Target, a CinA family protein from Chloroflexota: MTSLEERIVAGYTARGLTLALAETDTGGLAGYRITNVPGSSKVFLGSVVAYSNRVKVAVLGVPDTLLRAHGAVSAECALAMAEAVRRLLGADVGVAATGIAGPTGGTAEKPVGTVFVAISRAGERRAERRTLSGDRLAVRAAFAEAMLRLAAGVLDG

Starting design, a 94-residue minibinder: MVRFKNKRYDEDGNEYTNTLTYPDNDDFGLYAIGNYRLIKYNGWLSIYEEDEEGLLDPFALLMVDDDDDIDDIRDYIRKYFPEIFPDFELERLR

Co-folded model of the target and the binder:
Amino acid sequence: MTSLEERIVAGYTARGLTLALAETDTGGLAGYRITNVPGSSKVFLGSVVAYSNRVKVAVLGVPDTLLRAHGAVSAECALAMAEAVRRLLGADVGVAATGIAGPTGGTAEKPVGTVFVAISRAGERRAERRTLSGDRLAVRAAFAEAMLRLAAGVLDG
Amino acid sequence: MVRFKNKRYDEDGNEYTNTLTYPDNDDFGLYAIGNYRLIKYNGWLSIYEEDEEGLLDPFALLMVDDDDDIDDIRDYIRKYFPEIFPDFELERLR
């Protein structure tokens, strides 16, 4: 059985594509999964773990005005992070996630498990909301899975 | 001017309400799929889920071309959201 991360590494290698990630609540878990695959260094340039808003601004260059206007858990922030990490690392594809892993911070309309995932590449800049279930560790794993699924989607077309 | 109320979320996930304002001219396009509202403006398609009170809850954001028409938007929805919208009717409201 071919894992999602094995698919990414093999497919990006075949197309000569590189990948960069901007992680938040995942803490590096998405990058960890990719680096488990032998040969991942041909594809994966790295992750920036932008856990605080300070790091989003200082390291990724997300405009402070964007964070004030839209908040950190937003489609706009996720997309800015994906674009920023792509540019910063010189990757073909940038993927980001920003969300609420819990155990606190949720509302009725935006519960714990809410995440915005985003992709930036030539011809495609988009972000989308996902709502994922479970305790803090399960939610973090699901956020990483959502990031990798978005990266793998590049191979479908 | 066309105005909408939308939900925003701070870093801790607390909800607050904001107002979106768009010109009422050819630069602005409004579409619907059921209770979702799609706003095309300035190279972006912003997708919201409208609740019972008419408040727009952010769902997705896509880069598009300014001259994309309803058929192009339909193709984007089929491509990127087939699980959410396996069968849908897209309607232009403005």

The site centred on an exposed target strand running from Glu124 to Arg129, rich in charged side chains. The binder's sixth strand paired with it through the backbones of Phe59, Leu61 and Met63. Nearby, the binder met the target's helical residues Asn53, His70, Glu76 and Leu79, and a loop carrying Glu109 and Lys110. All structures and binding effects described here were computed, not measured.

## Trial 1: E15I

With E15I present, the binder's predicted hold on the target stayed about the same. Glu15, on the binder's second strand, had sat near the like charge of target Glu109, and isoleucine packed against that residue instead. Binder Arg8 meanwhile lost its packing with target His70 and its salt bridge to Glu76, which may have offset any relief. The starting design remained the baseline.

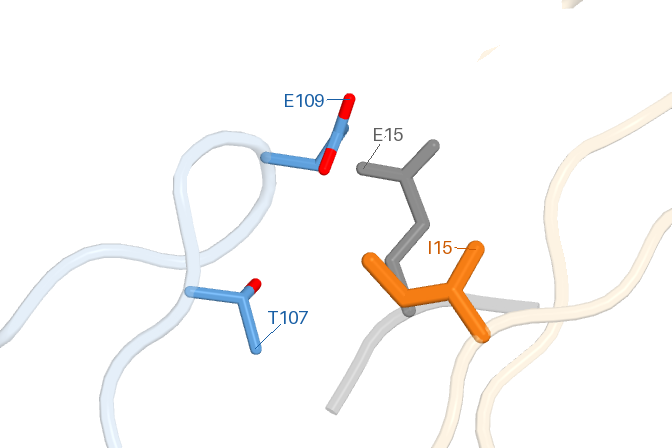
E15I beside target Thr107 and Glu109, with the old side chain in gray, the new one in orange and target residues in blue. In every panel, a dashed line is a polar contact in that particular model; some don't hold up in repeat predictions, and the text doesn't count them.

## Trial 2: E15R/P58Y

For the E15R/P58Y variant, predicted affinity declined sharply, and the pair was dropped. Binder Glu15 had faced target Glu109, while Pro58, on the sixth strand, had made a backbone hydrogen bond to target Arg129. The variant could not be placed reliably on the target, so neither edit could be singled out.

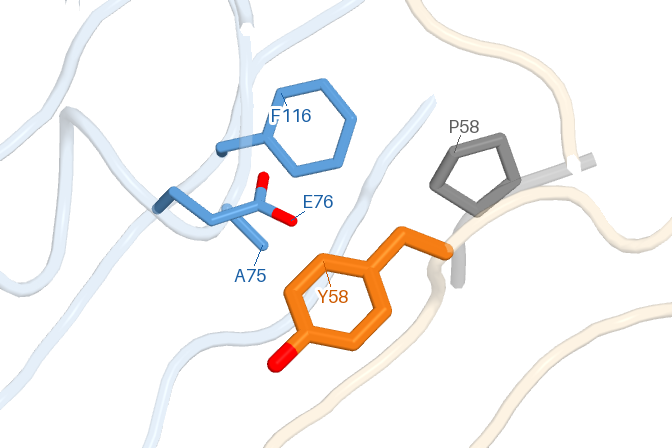
P58Y with target Ala75, Glu76 and Phe116.

## Trial 3: L61V

L61V, in the binder's pairing strand, had a roughly neutral influence on modelled binding. Valine kept the backbone hydrogen bond to target Ala127 and the contact with Glu76, and also touched Ala75 and Leu79. Binder Arg8 lost its salt bridge to Glu76. A smaller aliphatic side chain seemed tolerable here, but leucine stayed.

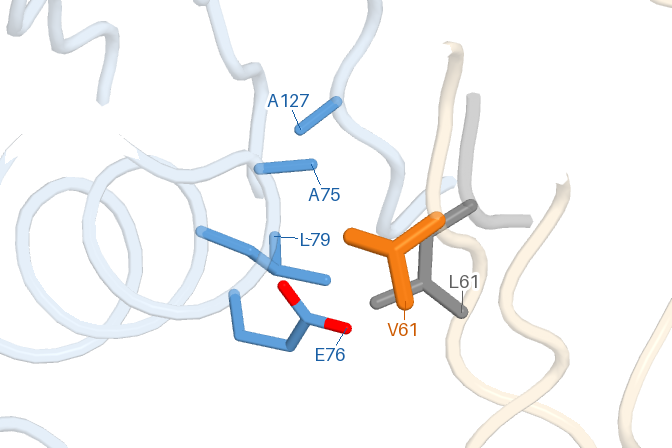
L61V with target Ala75, Glu76, Leu79 and Ala127.

## Trial 4: F81K

With F81K in place, the predicted hold loosened greatly, and the edit was discarded. Phe81, in a binder loop, had rested against target Glu128. Lysine could in principle pair with that acid, yet no dependable complex emerged, suggesting that the ring's broad surface mattered more than an opposite charge.

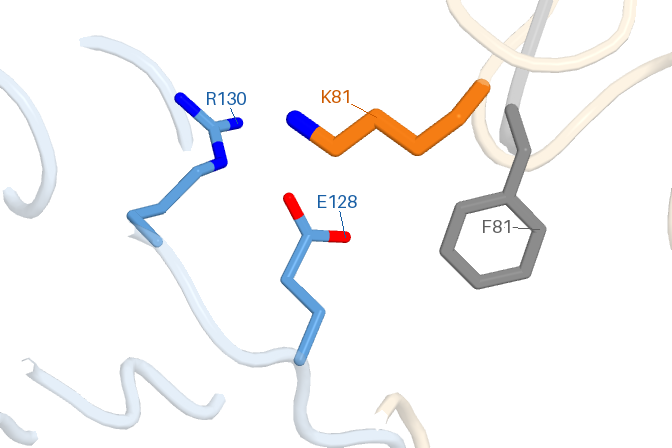
F81K laid onto the baseline complex, with target Glu128 and Arg130.

## Trial 5: E49L

For the E49L variant, computed affinity held steady. Glu49, on the binder's fifth strand, had formed a salt bridge with target Arg129, whereas leucine found no lasting partner. Binder Lys7 gained a bridge to target Glu109, and binder Arg8 lost its bridge to Glu76. The Glu49 bridge looked dispensable, perhaps because binder Asp57 also paired with Arg129. The baseline was unchanged.

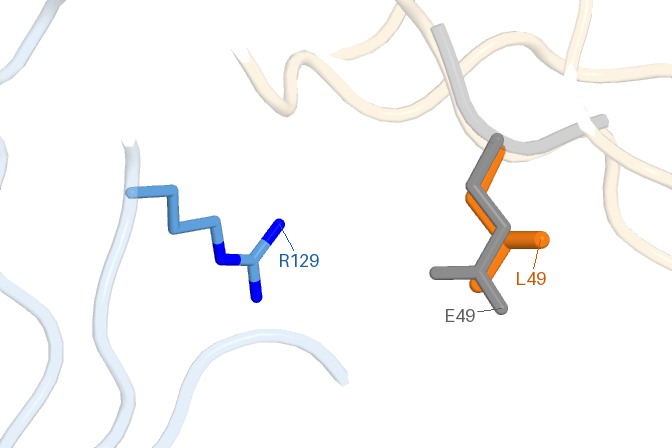
E49L with target Arg129.

## Trial 6: F81R

F81R strongly disfavored predicted binding and was not kept. As with lysine, replacing the ring that lay against target Glu128 left the binder without a well-defined position. This loop site appeared poorly suited to a flexible, positively charged side chain, possibly in part because target Arg130 lay nearby.

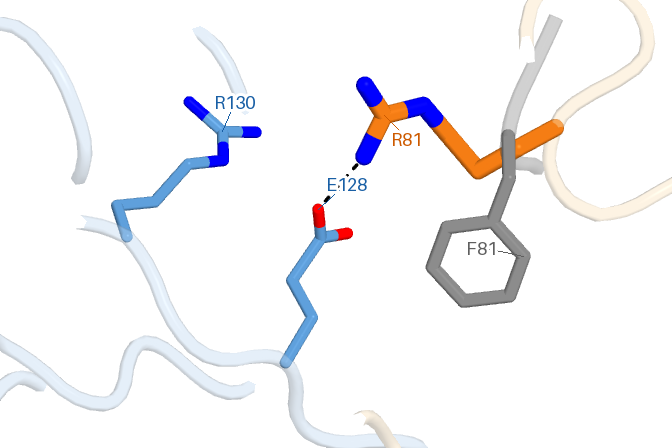
F81R with target Glu128 and Arg130.

## Trial 7: R8S/L61Y

Once R8S/L61Y was introduced, the modelled hold became far weaker, and the baseline stood. Arg8, on the binder's first strand, had hydrogen-bonded to and packed against target His70 and bridged to Glu76, which binder Leu61 also touched. No trustworthy arrangement was found for the variant. Serine may have been too short, or tyrosine too bulky, but the effects were not separated.

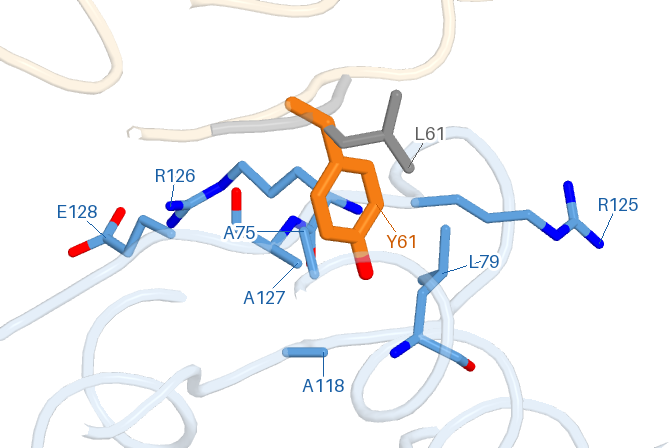
L61Y laid onto the baseline complex, with target residues including Ala75, Leu79 and Ala127.

## Trial 8: L62Y

For the L62Y variant, expected affinity fell steeply, so leucine was retained. Leu62, in the binder's pairing strand, had lain against target Arg126. A larger, stiffer ring may not have fitted beside the paired strands, although the variant's placement was too uncertain to show a cause.

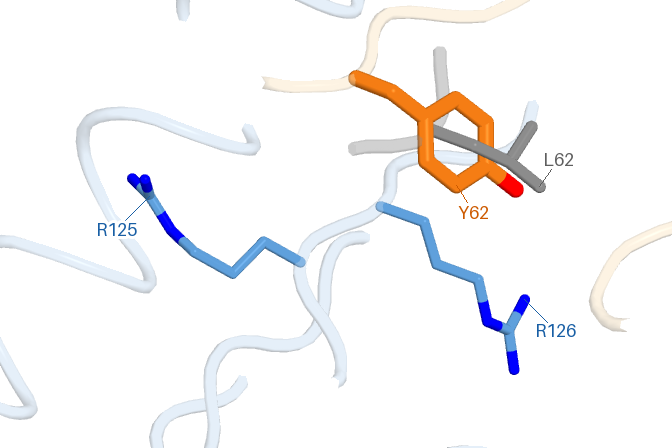
L62Y with target Arg125 and Arg126.

## Trial 9: K7D/F81M

K7D/F81M weighed heavily against predicted binding and was set aside. Lys7, on the binder's first strand, had only grazed target Glu109, and Phe81 had covered target Glu128. No reliable complex was obtained. Aspartate could have repelled Glu109, and methionine could have been a poor substitute for the ring; either or both might explain the loss.

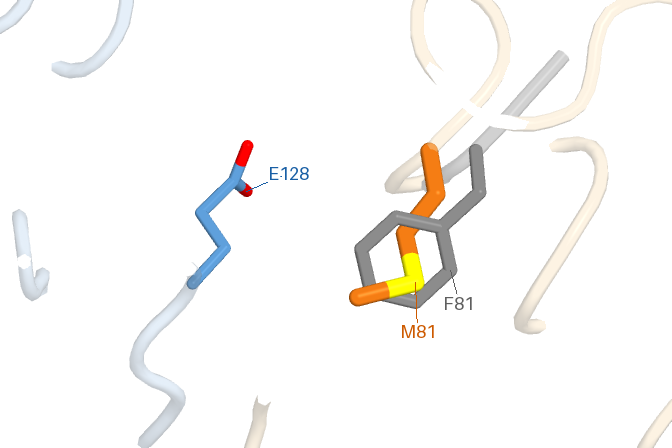
F81M with target Glu128.

## Trial 10: L61I

With L61I present, the computed hold was essentially unchanged, and the edit was not carried forward. Isoleucine preserved the backbone bond to target Ala127 while moving its side-chain contact from Glu76 to Ala75 and Leu79. Together with valine, it suggested that this position accepted several branched aliphatic shapes.

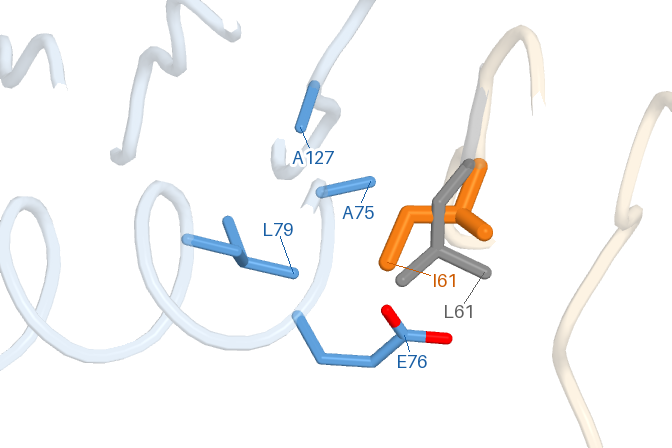
L61I with target Ala75, Glu76, Leu79 and Ala127.

## Trial 11: M63E

For the M63E variant, predicted affinity improved. Binder Met63 had touched target Gly123 and Arg125 and shared a backbone hydrogen bond with the latter. Glutamate gave up Gly123 but kept both interactions with Arg125 and added a salt bridge to it. That charge pairing probably supplied the gain, despite the loss of binder Arg8's bridge to target Glu76. M63E entered the baseline.

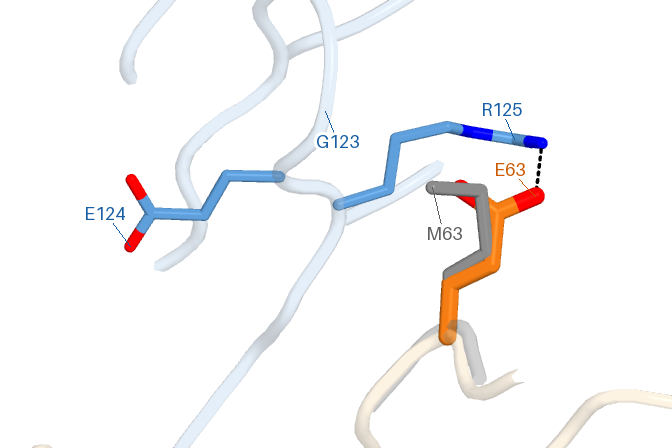
M63E with target Gly123, Glu124 and Arg125.

## Trial 12: E11R/E15R

E11R/E15R favored modelled binding, and both edits joined the baseline. In a binder loop, Glu11's hydrogen bond to target Asn53 gave way to glancing contacts between Arg11 and target Asn53 and Gly71. Binder Arg15 still packed against target Glu109, but turned a like-charge encounter into a salt bridge. Binder Arg8 lost its hydrogen bond to target His70.

The new bridge was a plausible source of the gain, though neither edit was tested alone. The result also hinted that trial 2 had suffered from P58Y, albeit in a different background.

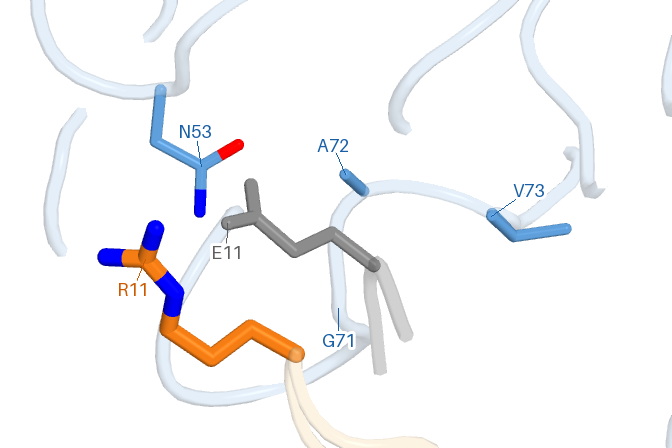
E11R with target Asn53, Gly71, Ala72 and Val73.

## Trial 13: R8G/A60S

With R8G/A60S in place, the predicted hold loosened, and neither edit was kept. Glycine lost the contact that binder Arg8 had made with target His70. In the pairing strand, serine traded Ala60's packing against target Glu128 for a hydrogen bond to the Ala127 backbone.

The binder shifted. Its Tyr16, Asn18 and Leu61 gained contacts with target Gly71, Ala69 and Leu79, respectively, but its Tyr9 lost a backbone bond to Gly71, and both Tyr9 and Arg15 stopped packing against target Glu109. The new contacts apparently did not compensate, and the cost could not be assigned to one edit.

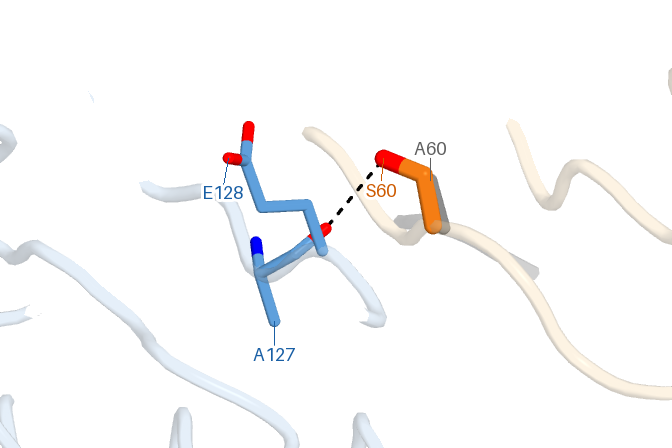
A60S with target Ala127 and Glu128.

## Trial 14: P58K

For the P58K variant, computed affinity rose greatly, making it the new baseline. Binder Pro58 had by now only brushed target Phe116 and Arg129. Lysine reached the target helix, packing against Ala75 and Glu76 and forming a salt bridge with the latter. Its slender hydrocarbon chain and positive tip probably suited this patch, a combination the tyrosine of trial 2 lacked.

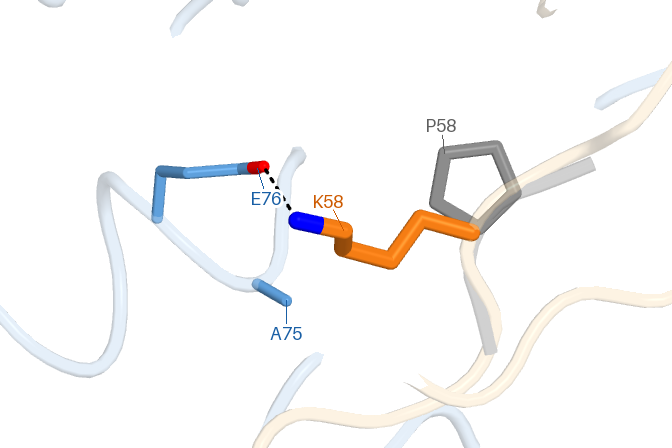
P58K with target Ala75 and Glu76.

## Trial 15: K58P/I84E

K58P/I84E strongly disfavored predicted binding and was rejected. The restored proline touched target Phe116 and made a backbone bond to Arg129, but gave up Ala75 and Glu76. In a binder loop, Glu84 bridged to target Arg130, where isoleucine had made no lasting contact.

The binder moved, its Tyr9 losing backbone bonds to target His70 and Gly71, and its Arg11 losing a bridge to target Asp64. Binder Arg8, Glu49 and Leu61 gained contacts with target Arg68, Arg129 and Ala75, respectively. Given trial 14, removing the lysine was the likely cause, while the effect of I84E alone remained unknown.

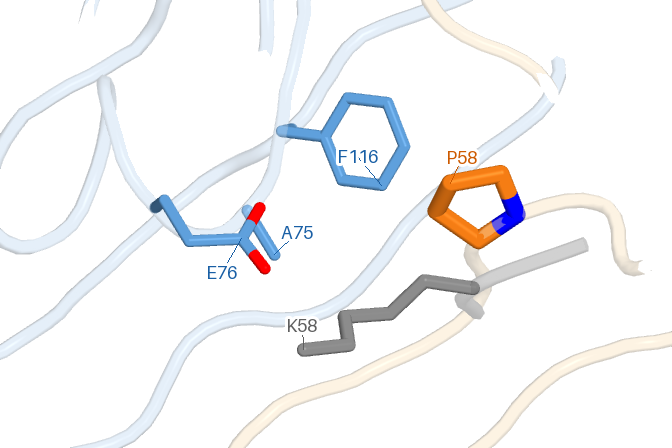
K58P with target Ala75, Glu76 and Phe116.

## The resulting design

The best design carried E11R/E15R/P58K/M63E and was predicted to bind far better than the start, with a confidently modelled interface.

Final sequence: MVRFKNKRYDRDGNRYTNTLTYPDNDDFGLYAIGNYRLIKYNGWLSIYEEDEEGLLDKFALLEVDDDDDIDDIRDYIRKYFPEIFPDFELERLR

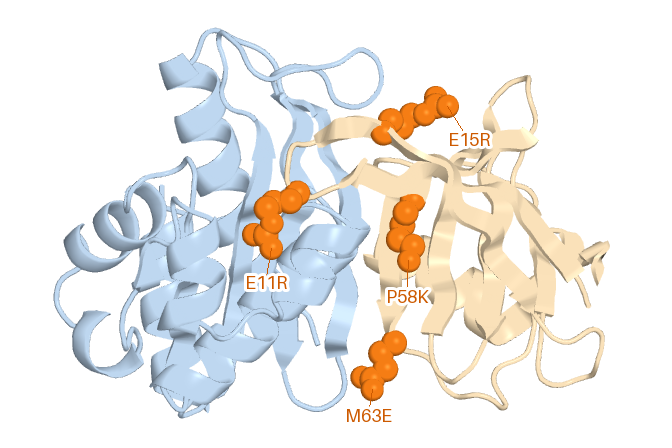
The whole final complex, with the target in pale blue, the binder in pale orange and side chains that differ from the start as orange spheres.

## What the target wanted

The predictions favored a binder strand paired through positions 59, 61 and 63 with target Arg129, Ala127 and Arg125, surrounded by complementary charges. The clearest preferences were lysine at binder position 58 for target Glu76 and glutamate at 63 for Arg125. Arginines at 11 and 15 helped as a pair, and in the final model bridged to target Asp64 and Glu109. Binder Asp57 and Glu83 met target Arg129 and Arg130, while binder Tyr9, Trp44 and Tyr80 supplied aromatic packing.

Charge matching did not suit every position. The predictions favored keeping phenylalanine at binder position 81, leucine at 62 and a branched aliphatic residue at 61. They argued against lysine or arginine at 81, tyrosine at 62 and proline at 58. Shortening Arg8, introducing Asp7, Ser60 or Met81, and placing tyrosine at 58 or 61 also looked best avoided, though that evidence came only from paired edits.